Side chains at the interface of a nanobody and a death-on-curing toxin

Our target was a death-on-curing family toxin from a type II toxin-antitoxin system of Chloroflexota. The site was a mostly helical surface, where leucine, isoleucine and valine side chains lay alongside glutamates and a glutamine, with a few strand and loop residues completing the patch.

The target sequence was: MTDIRYLNVVELIIINEELIGGRSQLRDVDLLESAVLRPMTSAFGEDAYPTIHDKAAALFHSLSRNHAFVDGNKRTSVVATILFLQLNGYTVTWDAHEALDFVLKIAQGETDWTVIADWLRTNSTPMR

The binder was a nanobody of 118 residues, and it began as: ELQLVESGGGLVQAGGSLTVSCAASGFTFSLFIMGWSRQAPGKERELVAYIFNNGSAHYEDTVKGRFTISRDNAKNTLYLQMNSLKPEDTAMYYCARRLVPILPPLYWGQGTQVTVSG

Folding the sequences together gives this model.
């Protein structure tokens, strides 16, 4: 099986810079590092986020809630999640309205990461 | 630091073929979607094709079957092979870096002119 391509801190900073049109500034670097590491979490040798969509959801949930950047956290969370899926063989089927609706649900503060994973699974397709 | 340098443009007869290329530097090439756009005189820039890091490609209908986009991640180089060229393919061809398909590119090369006569 192909190794999973995770995003790292430098790549997330690049994404944020591109979205805000300027130099990225971090409110808290530890929160960004935490978001990068979360998809890789295991306990007793078991992957806490077993599927690509579970890992994408973990990344999204952390980036959208942790506010590690001074600016562009929501946009960065959406784009990073799409990029993570693309790097791992999936493309999304949603448009700007669907992305906005999804982000608004997360902003209400009631969304569990498993709900995010189910939504990503339903709204993405294998690349061909 | 970031550079996208197109080359390979020129004058070609209708029905002919041409390959343009783009040398990329200053970023992790394999992370990004790369693409070609073109701008004909008096028209807005339009997407031609884009290619994911794994080689999966997307083409506009007007070039599908005639153009082939490819990339060499080891050489940080993007290619566009253009066959069966038509006068309406005449344009400045730009290399672009994209994060995701739903966002427009923010970084473009200087372009290479392709002129199709006849």
């Amino acid at each position: 099986m192909t190794d999973i391509r995770y995003l790292n801190v430098v790549e997330l900073i690049i994404i944020n810079e591109e979205l805000i049109g300027g130099r990225s500034q971090l409110r808290d670097v530890d929160l960004l590092e935490s978001a990068v590491l979360r998809p890789m979490t295991s306990a007793f040798g078991e992957d806490a986020y077993p599927t690509i969509h579970d890992k994408a959801a973990a990344l999204f949930h952390s980036l959208s809630r942790n506010h590690a950047f001074v600016d562009g956290n929501k946009r960065t969370s959406v784009v990073a999640t799409i990029l993570f899926l693309q790097l791992n063989g999936y493309t999304v089927t949603w448009d700007a309205h669907e992305a906005l609706d999804f982000v608004l649900k997360i902003a209400q503060g009631e969304t569990d990461w498993t709900v995010i994973a189910d939504w990503l699974r339903t709204n993405s397709t294998p690349m061909r | 630091e970031l550079q996208l340098v197109e080359s390979g443009g020129g004058l070609v007869q209708a029905g002919g073929s041409l390959t343009v290329s783009c040398a990329a530097s200053g970023f992790t090439f394999s992370l990004f979607i790369m693409g070609w756009s073109r701008q004909a005189p008096g028209k807005e820039r339009e997407l031609v094709a884009y290619i994911f890091n794994n080689g999966s490609a997307h083409y506009e209908d007007t070039v599908k079957g005639r153009f082939t986009i490819s990339r060499d991640n080891a050489k940080n180089t993007l290619y566009l092979q253009m066959n069966s060229l038509k006068p309406e393919d005449t344009a400045m061809y730009y290399c672009a870096r994209r994060l995701v398909p739903i966002l427009p590119p923010l970084y473009w090369g200087q372009g290479t002119q392709v002129t199709v006569s006849g």

Residues were numbered sequentially along each chain, without an antibody numbering scheme. All structures and binding outcomes here were computed, and none was measured. Each mutant was made from, and compared with, the best design up to that point, which I will call the parent.

1. We began with glutamine in place of Asn53, in CDR2, and the predicted grip on the target was tighter than before. Asparagine had only grazed the target's Gln86 and Leu87, whereas glutamine settled against Leu87. Both carry an amide, so the extra methylene probably supplied useful reach. This mutant became the parent.

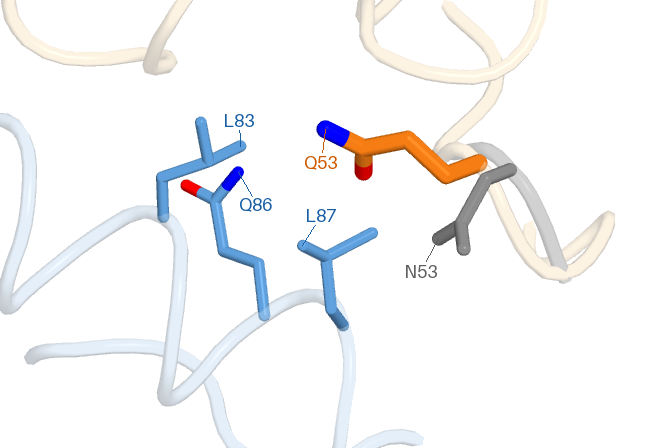
Glutamine (orange) in place of Asn53 (gray), with target residues Leu83, Gln86 and Leu87 in blue. Here and below, any dashes link polar atoms that lie close in one sampled model; the description keeps to bonds found in a majority of the models.

2. With leucine in place of Gln53 and lysine in place of Leu103, in CDR3, predicted affinity fell sharply. Gln53 had rested on the target's Leu87, and Leu103 had brushed its Leu19 and Val79. The mutant could not be placed reliably. A charge beside those hydrophobic residues may have been costly, but either substitution could have been responsible.

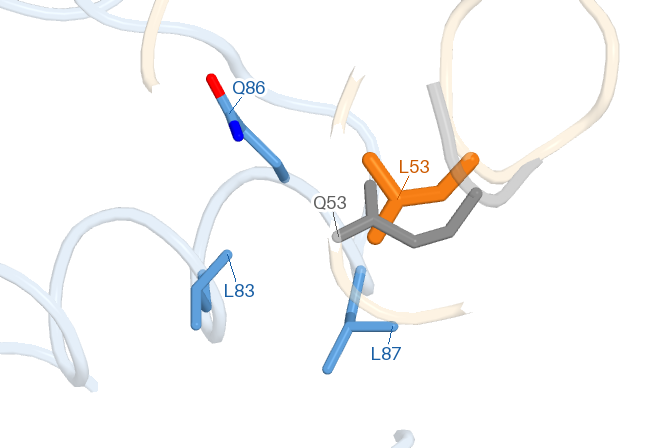
Leucine in place of Gln53, with target residues Leu83, Gln86 and Leu87.

3. Next came tyrosine in place of Leu31, in CDR1, and histidine in place of Leu106, in CDR3, and the complex was predicted to hold far less tightly. Leu31 had lain against the target's Glu11 and Leu83, and Leu106 against its Glu18. No dependable binding arrangement emerged. Tyrosine may have been too bulky, although its effect could not be separated from that of histidine.

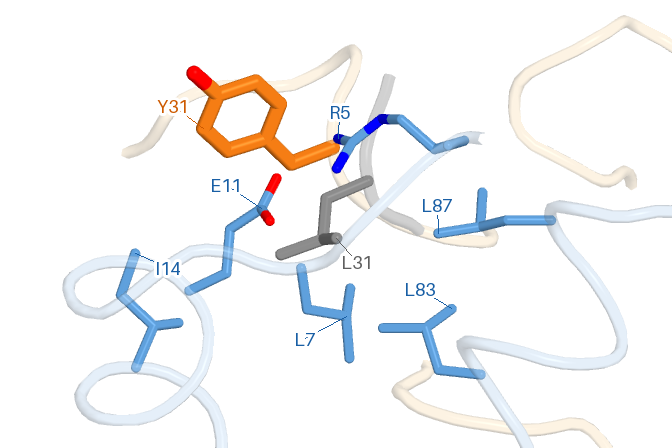
Tyrosine in place of Leu31, with target residues including Glu11, Ile14, Leu83 and Leu87.

4. With methionine in place of Asn54, in CDR2, and lysine in place of Arg97, in CDR3, the modelled grip tightened. Position 54 traded a light touch on the target's Met127 for light touches on Gln86 and Leu87, while lysine kept arginine's salt bridge to target Glu18. The binder's Leu99 gained target Leu83, but lost its packing with Ile15 and Glu18 and its backbone hydrogen bond to Gln86. These mixed changes did not explain the gain. Both substitutions were carried forward.

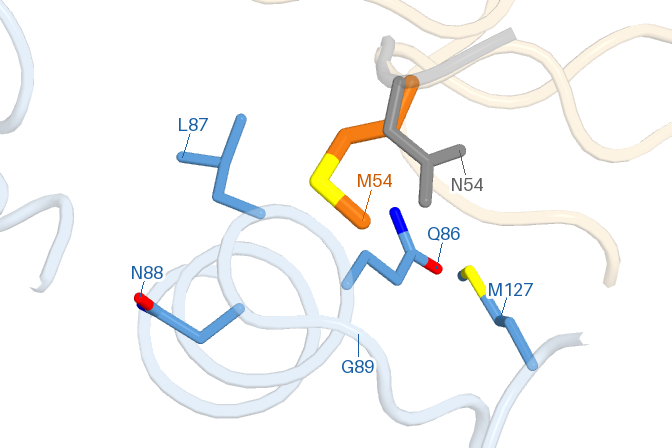
Methionine in place of Asn54, with target residues including Gln86, Leu87 and Met127.

5. For serine in place of Leu99, in CDR3, computed affinity dropped steeply. Leucine had nestled among the target's Leu19, Val79 and Leu83, and the mutant had no convincing position on the toxin. A small, polar serine presumably could not cover that hydrophobic patch.

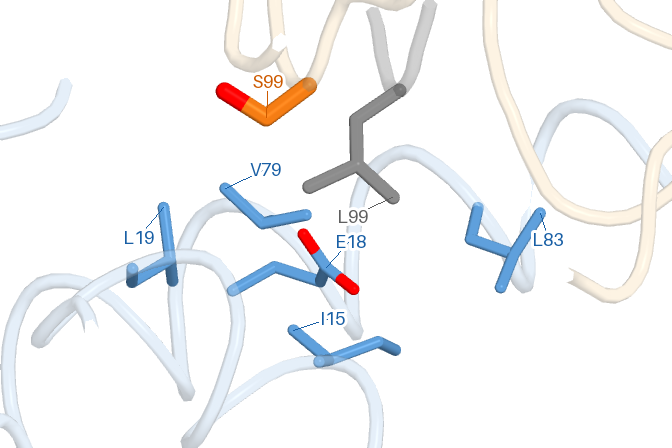
Serine in place of Leu99, with target residues Ile15, Glu18, Leu19, Val79 and Leu83.

6. The mutant with glutamine in place of Phe52, in CDR2, was predicted to bind less tightly than the parent. The ring had lain across the target's Gln86, Thr91 and Met127. Glutamine kept Gln86 and made a hydrogen bond to Thr91, but let go of Met127, while the binder's Val100 picked up target Val79. The new contacts apparently did not repay the loss of a broad aromatic face.

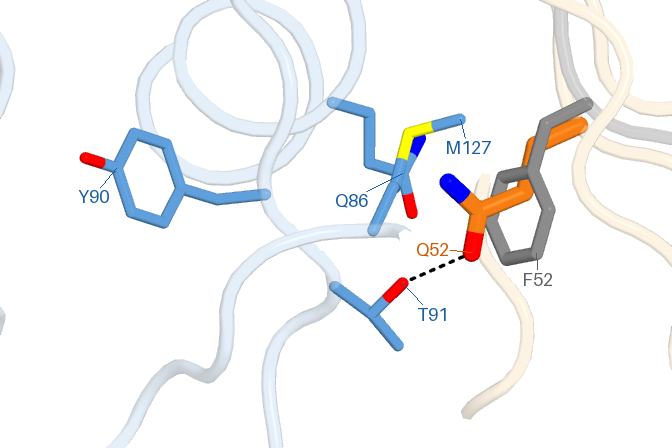
Glutamine in place of Phe52, with target residues Gln86, Tyr90, Thr91 and Met127.

7. With serine in place of Gln53, the predicted grip was much looser. Serine scarcely reached the target's Leu87, where glutamine had been seated, and the binder's Leu99 lost target Leu83. As with asparagine earlier, a shorter side chain seemed less able to span the gap.

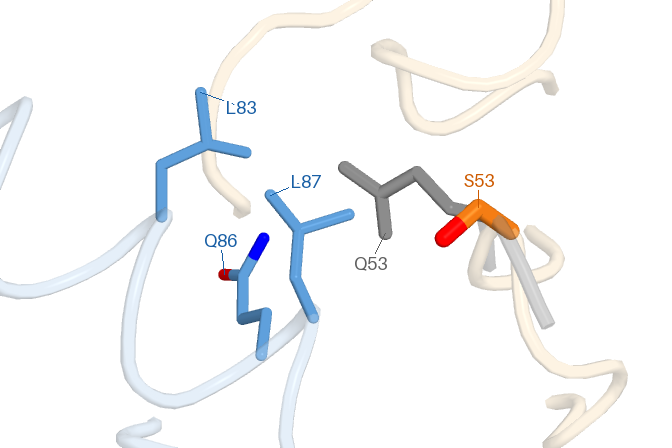
Serine in place of Gln53, with target residues Leu83, Gln86 and Leu87.

8. For proline in place of Phe32, in CDR1, together with threonine in place of Ile102, in CDR3, expected affinity fell a long way. Phe32 had leaned on the target's Glu18, and Ile102 had skimmed its Trp94, Asp95 and Ala96. The new complex was too uncertain to read. Proline restricts the backbone and might have distorted CDR1, but the pair left the cause open.

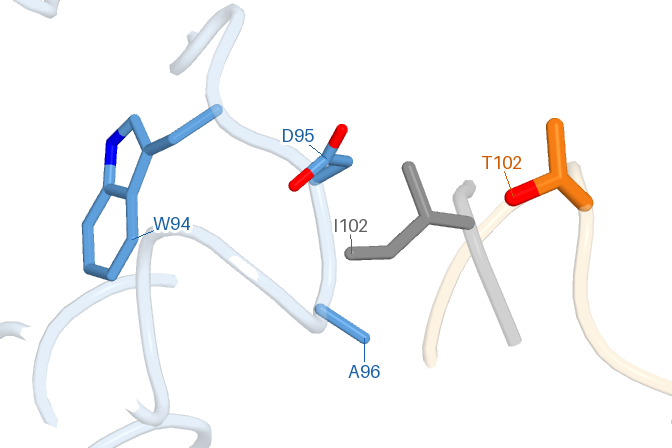
Threonine in place of Ile102, laid onto the parent's pose, with target residues Trp94, Asp95 and Ala96.

9. With valine in place of Phe32 as the only substitution, the complex was computed to hold less tightly. The ring's contact with target Glu18 disappeared, valine found no lasting partner, and the binder's Leu99 slipped off target Leu83. Valine, though hydrophobic, was probably too short for this position.

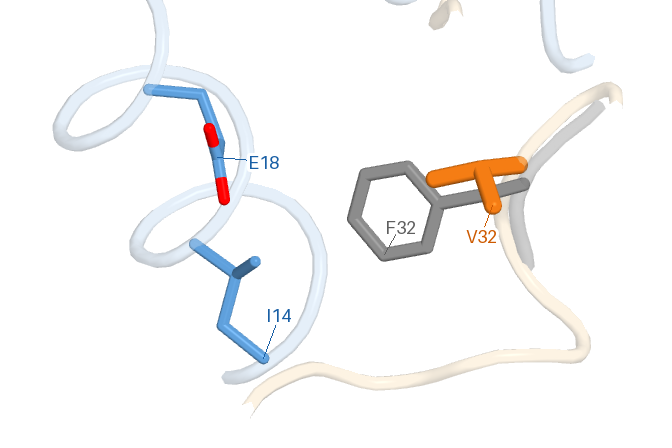
Valine in place of Phe32, with target residues Ile14 and Glu18.

10. Lysine in place of Leu106 gave a tighter predicted grip. Leucine had simply rested against the target's Glu18, whereas lysine formed a salt bridge with it, joining the binder's Lys97. A positive charge plausibly suited that carboxylate better than a hydrocarbon did. Elsewhere in the binder, Leu31 gained target Ile14, and Leu99 exchanged target Leu83 for Ile15 and Glu18. This mutant became the parent.

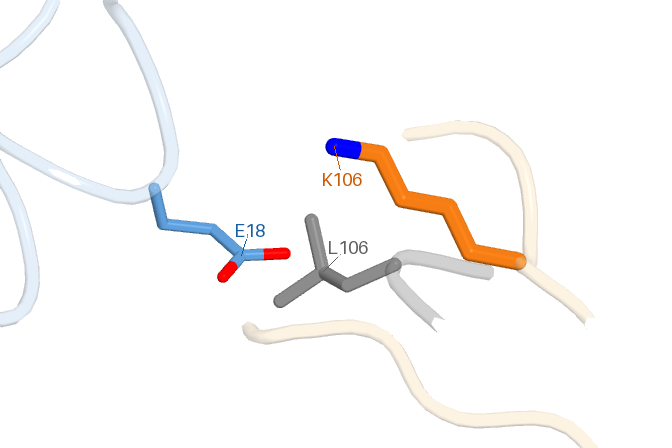
Lysine in place of Leu106, with target residue Glu18.

11. For glutamate in place of Leu103, modelled affinity fell. In this parent, leucine had covered the target's Leu19 and Val79, and glutamate retained only Leu19. The binder's Val100 also lost target Leu83, and Lys106 lost its salt bridge. A negative charge was probably a poor match for a hydrophobic patch next to the target's acidic Glu18.

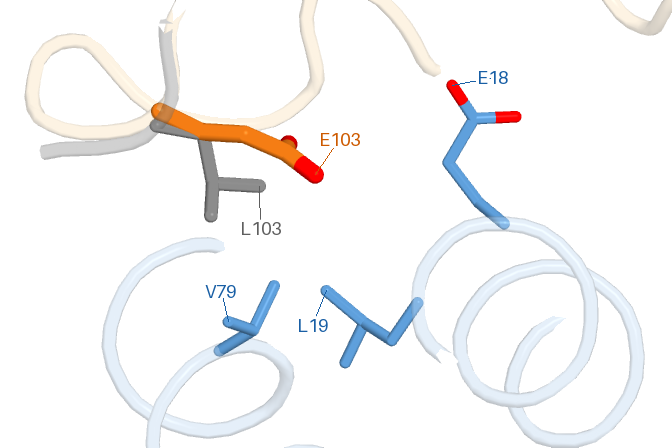
Glutamate in place of Leu103, with target residues Glu18, Leu19 and Val79.

12. The mutant with tyrosine in place of Phe52 and alanine in place of Val100, in CDR3, was predicted to bind far less tightly. Tyrosine kept the target's Gln86 and Met127 and added packing and a hydrogen bond with Thr91. Alanine, however, gave up valine's hold on target Val79, Ile82 and Leu83, and merely grazed Gln86. The binder's Ile33 and Gln53 gained contact with Gln86, but its Leu31, Phe32 and Leu99 lost target Ile14, Glu18 and Ile15, respectively. The contacts made alanine the likelier cause, although neither substitution was tried alone.

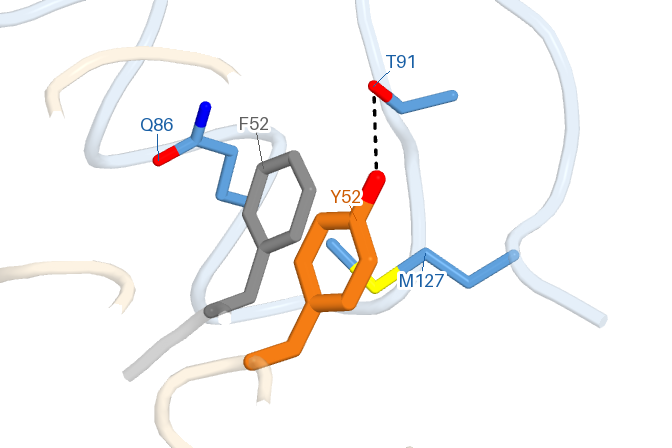
Tyrosine in place of Phe52, with target residues Gln86, Thr91 and Met127.

13. With valine in place of Phe52, the computed grip was much looser. Valine still met the target's Met127 but no longer lay against Gln86. Farther away, the binder's Leu31 lost target Ile14, and Lys106 lost its bridge to target Glu18. The ring may therefore have helped to seat the whole nanobody.

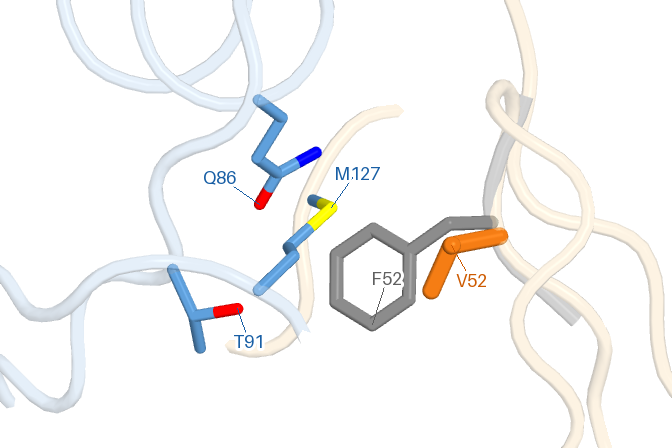
Valine in place of Phe52, with target residues Gln86, Thr91 and Met127.

14. For tyrosine in place of Ile33, in CDR1, with arginine in place of Leu99, predicted affinity fell heavily. Ile33 had only brushed the target's Gln86, while Leu99 had fitted against target Ile15, Glu18 and Val79 and made a backbone hydrogen bond to Gln86. No trustworthy placement was found for the mutant. A long, charged residue at 99 may have suited the patch as poorly as serine, though tyrosine could also have contributed.

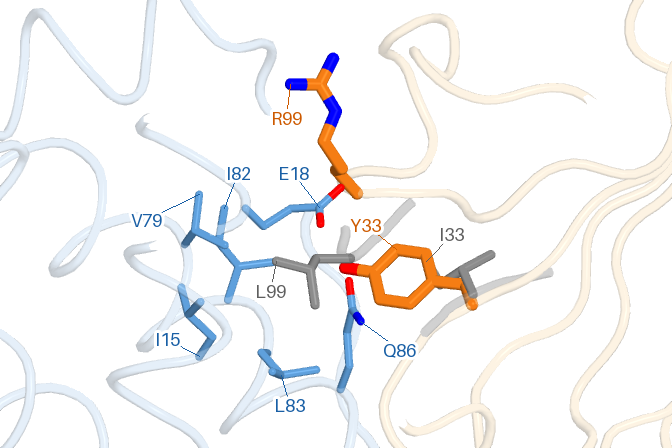
Arginine in place of Leu99 and tyrosine in place of Ile33, laid onto the parent's pose, with target residues including Ile15, Glu18, Val79 and Gln86.

15. With tryptophan in place of Ile102, the complex was expected to hold about as tightly as before. Tryptophan kept isoleucine's contacts with the target's Ile82 and Asp95, reached Ala96 and hydrogen-bonded to the backbone of Trp94. The binder's Phe32 also gained target Ile14. However, its Val100 lost target Val79 and Leu83, and its Leu103 lost target Leu19. Gains and losses seemed to cancel, and the parent was kept.

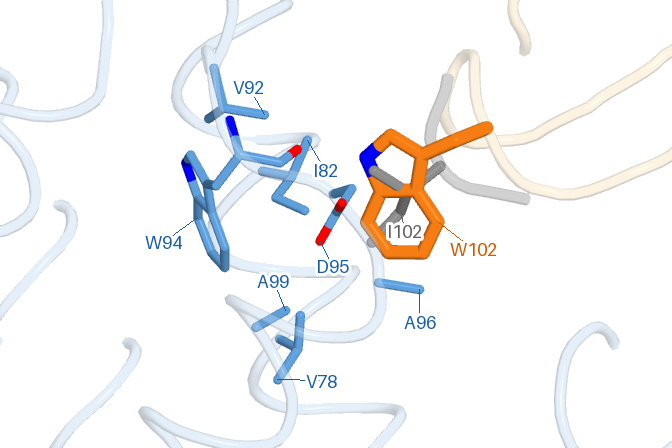
Tryptophan in place of Ile102, with target residues including Ile82, Trp94, Asp95 and Ala96.

16. Arginine in place of Leu99, now with valine in place of Leu103, left the predicted grip far looser. Together the leucines had covered the target's Ile15, Glu18, Leu19 and Val79, and the mutant settled into no clear orientation. Arginine at 99 had again accompanied a large loss, which suggested a role for it without isolating one.

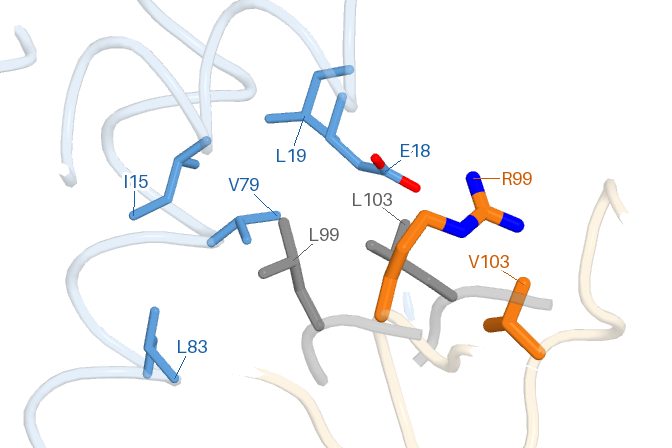
Arginine in place of Leu99 and valine in place of Leu103, laid onto the parent's pose, with target residues including Ile15, Glu18, Leu19 and Val79.

17. For glycine in place of Lys97, computed affinity fell. The salt bridge to the target's Glu18 was gone, glycine made no persistent contact, and the binder's Leu31 lost target Ile14. The missing charge was the simplest explanation, although glycine may also have loosened the base of CDR3.

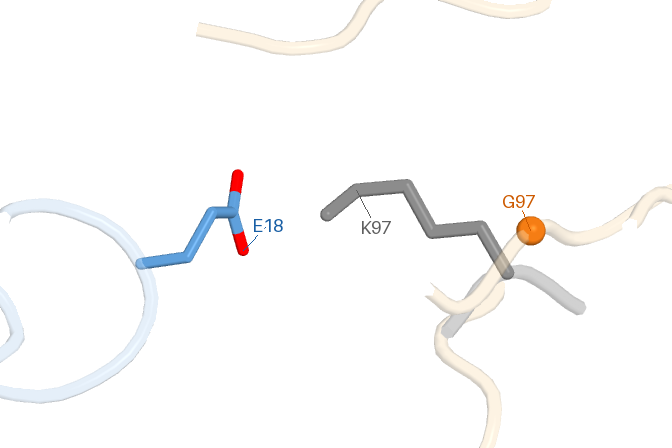
Glycine in place of Lys97, with target residue Glu18.

The best design overall was the tenth mutant, which carried Gln53, Met54, Lys97 and Lys106. It was predicted to bind far better than the starting nanobody, and its interface was modelled with moderate confidence.

Its sequence was: ELQLVESGGGLVQAGGSLTVSCAASGFTFSLFIMGWSRQAPGKERELVAYIFQMGSAHYEDTVKGRFTISRDNAKNTLYLQMNSLKPEDTAMYYCAKRLVPILPPKYWGQGTQVTVSG

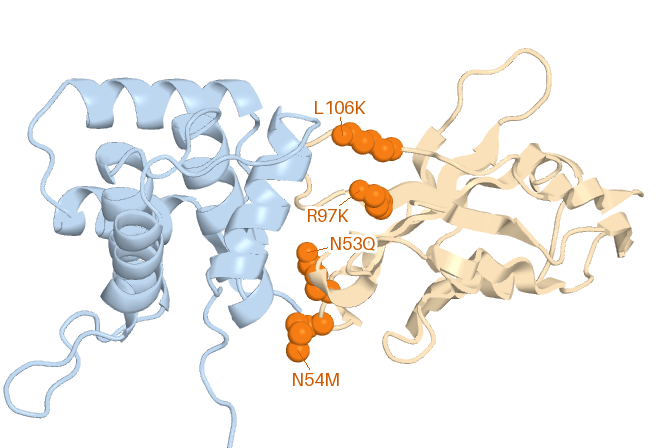
The whole final complex, with the target in pale blue, the binder in pale orange and the side chains that differ from the start as orange spheres.

So what did this target want from a binder? The predictions favored hydrophobic CDR3 side chains over the target's Ile15, Leu19, Val79, Ile82 and Leu83. The case was clearest for the binder's Leu99, followed by Leu103, while support for Val100 came from its contacts and a double mutant. Beside that patch, the predictions favored positive charge facing target Glu18, supplied by lysines at 97 and 106. They also favored phenylalanine at 32, against the same glutamate, phenylalanine at 52, across target Gln86 and Met127, and the reach of glutamine at 53, toward target Leu87. The binder's Leu31 and Met54 lay in the interface too, but their separate worth was not established.

The substitutions to avoid, on these predictions, were those that put a polar or charged side chain on the hydrophobic patch, traded either phenylalanine for something smaller, shortened residue 53 or removed the charge at 97. Position 102 accepted either isoleucine or tryptophan, and there, as at 52, an added hydrogen bond brought no predicted advantage when hydrophobic packing was lost along with it.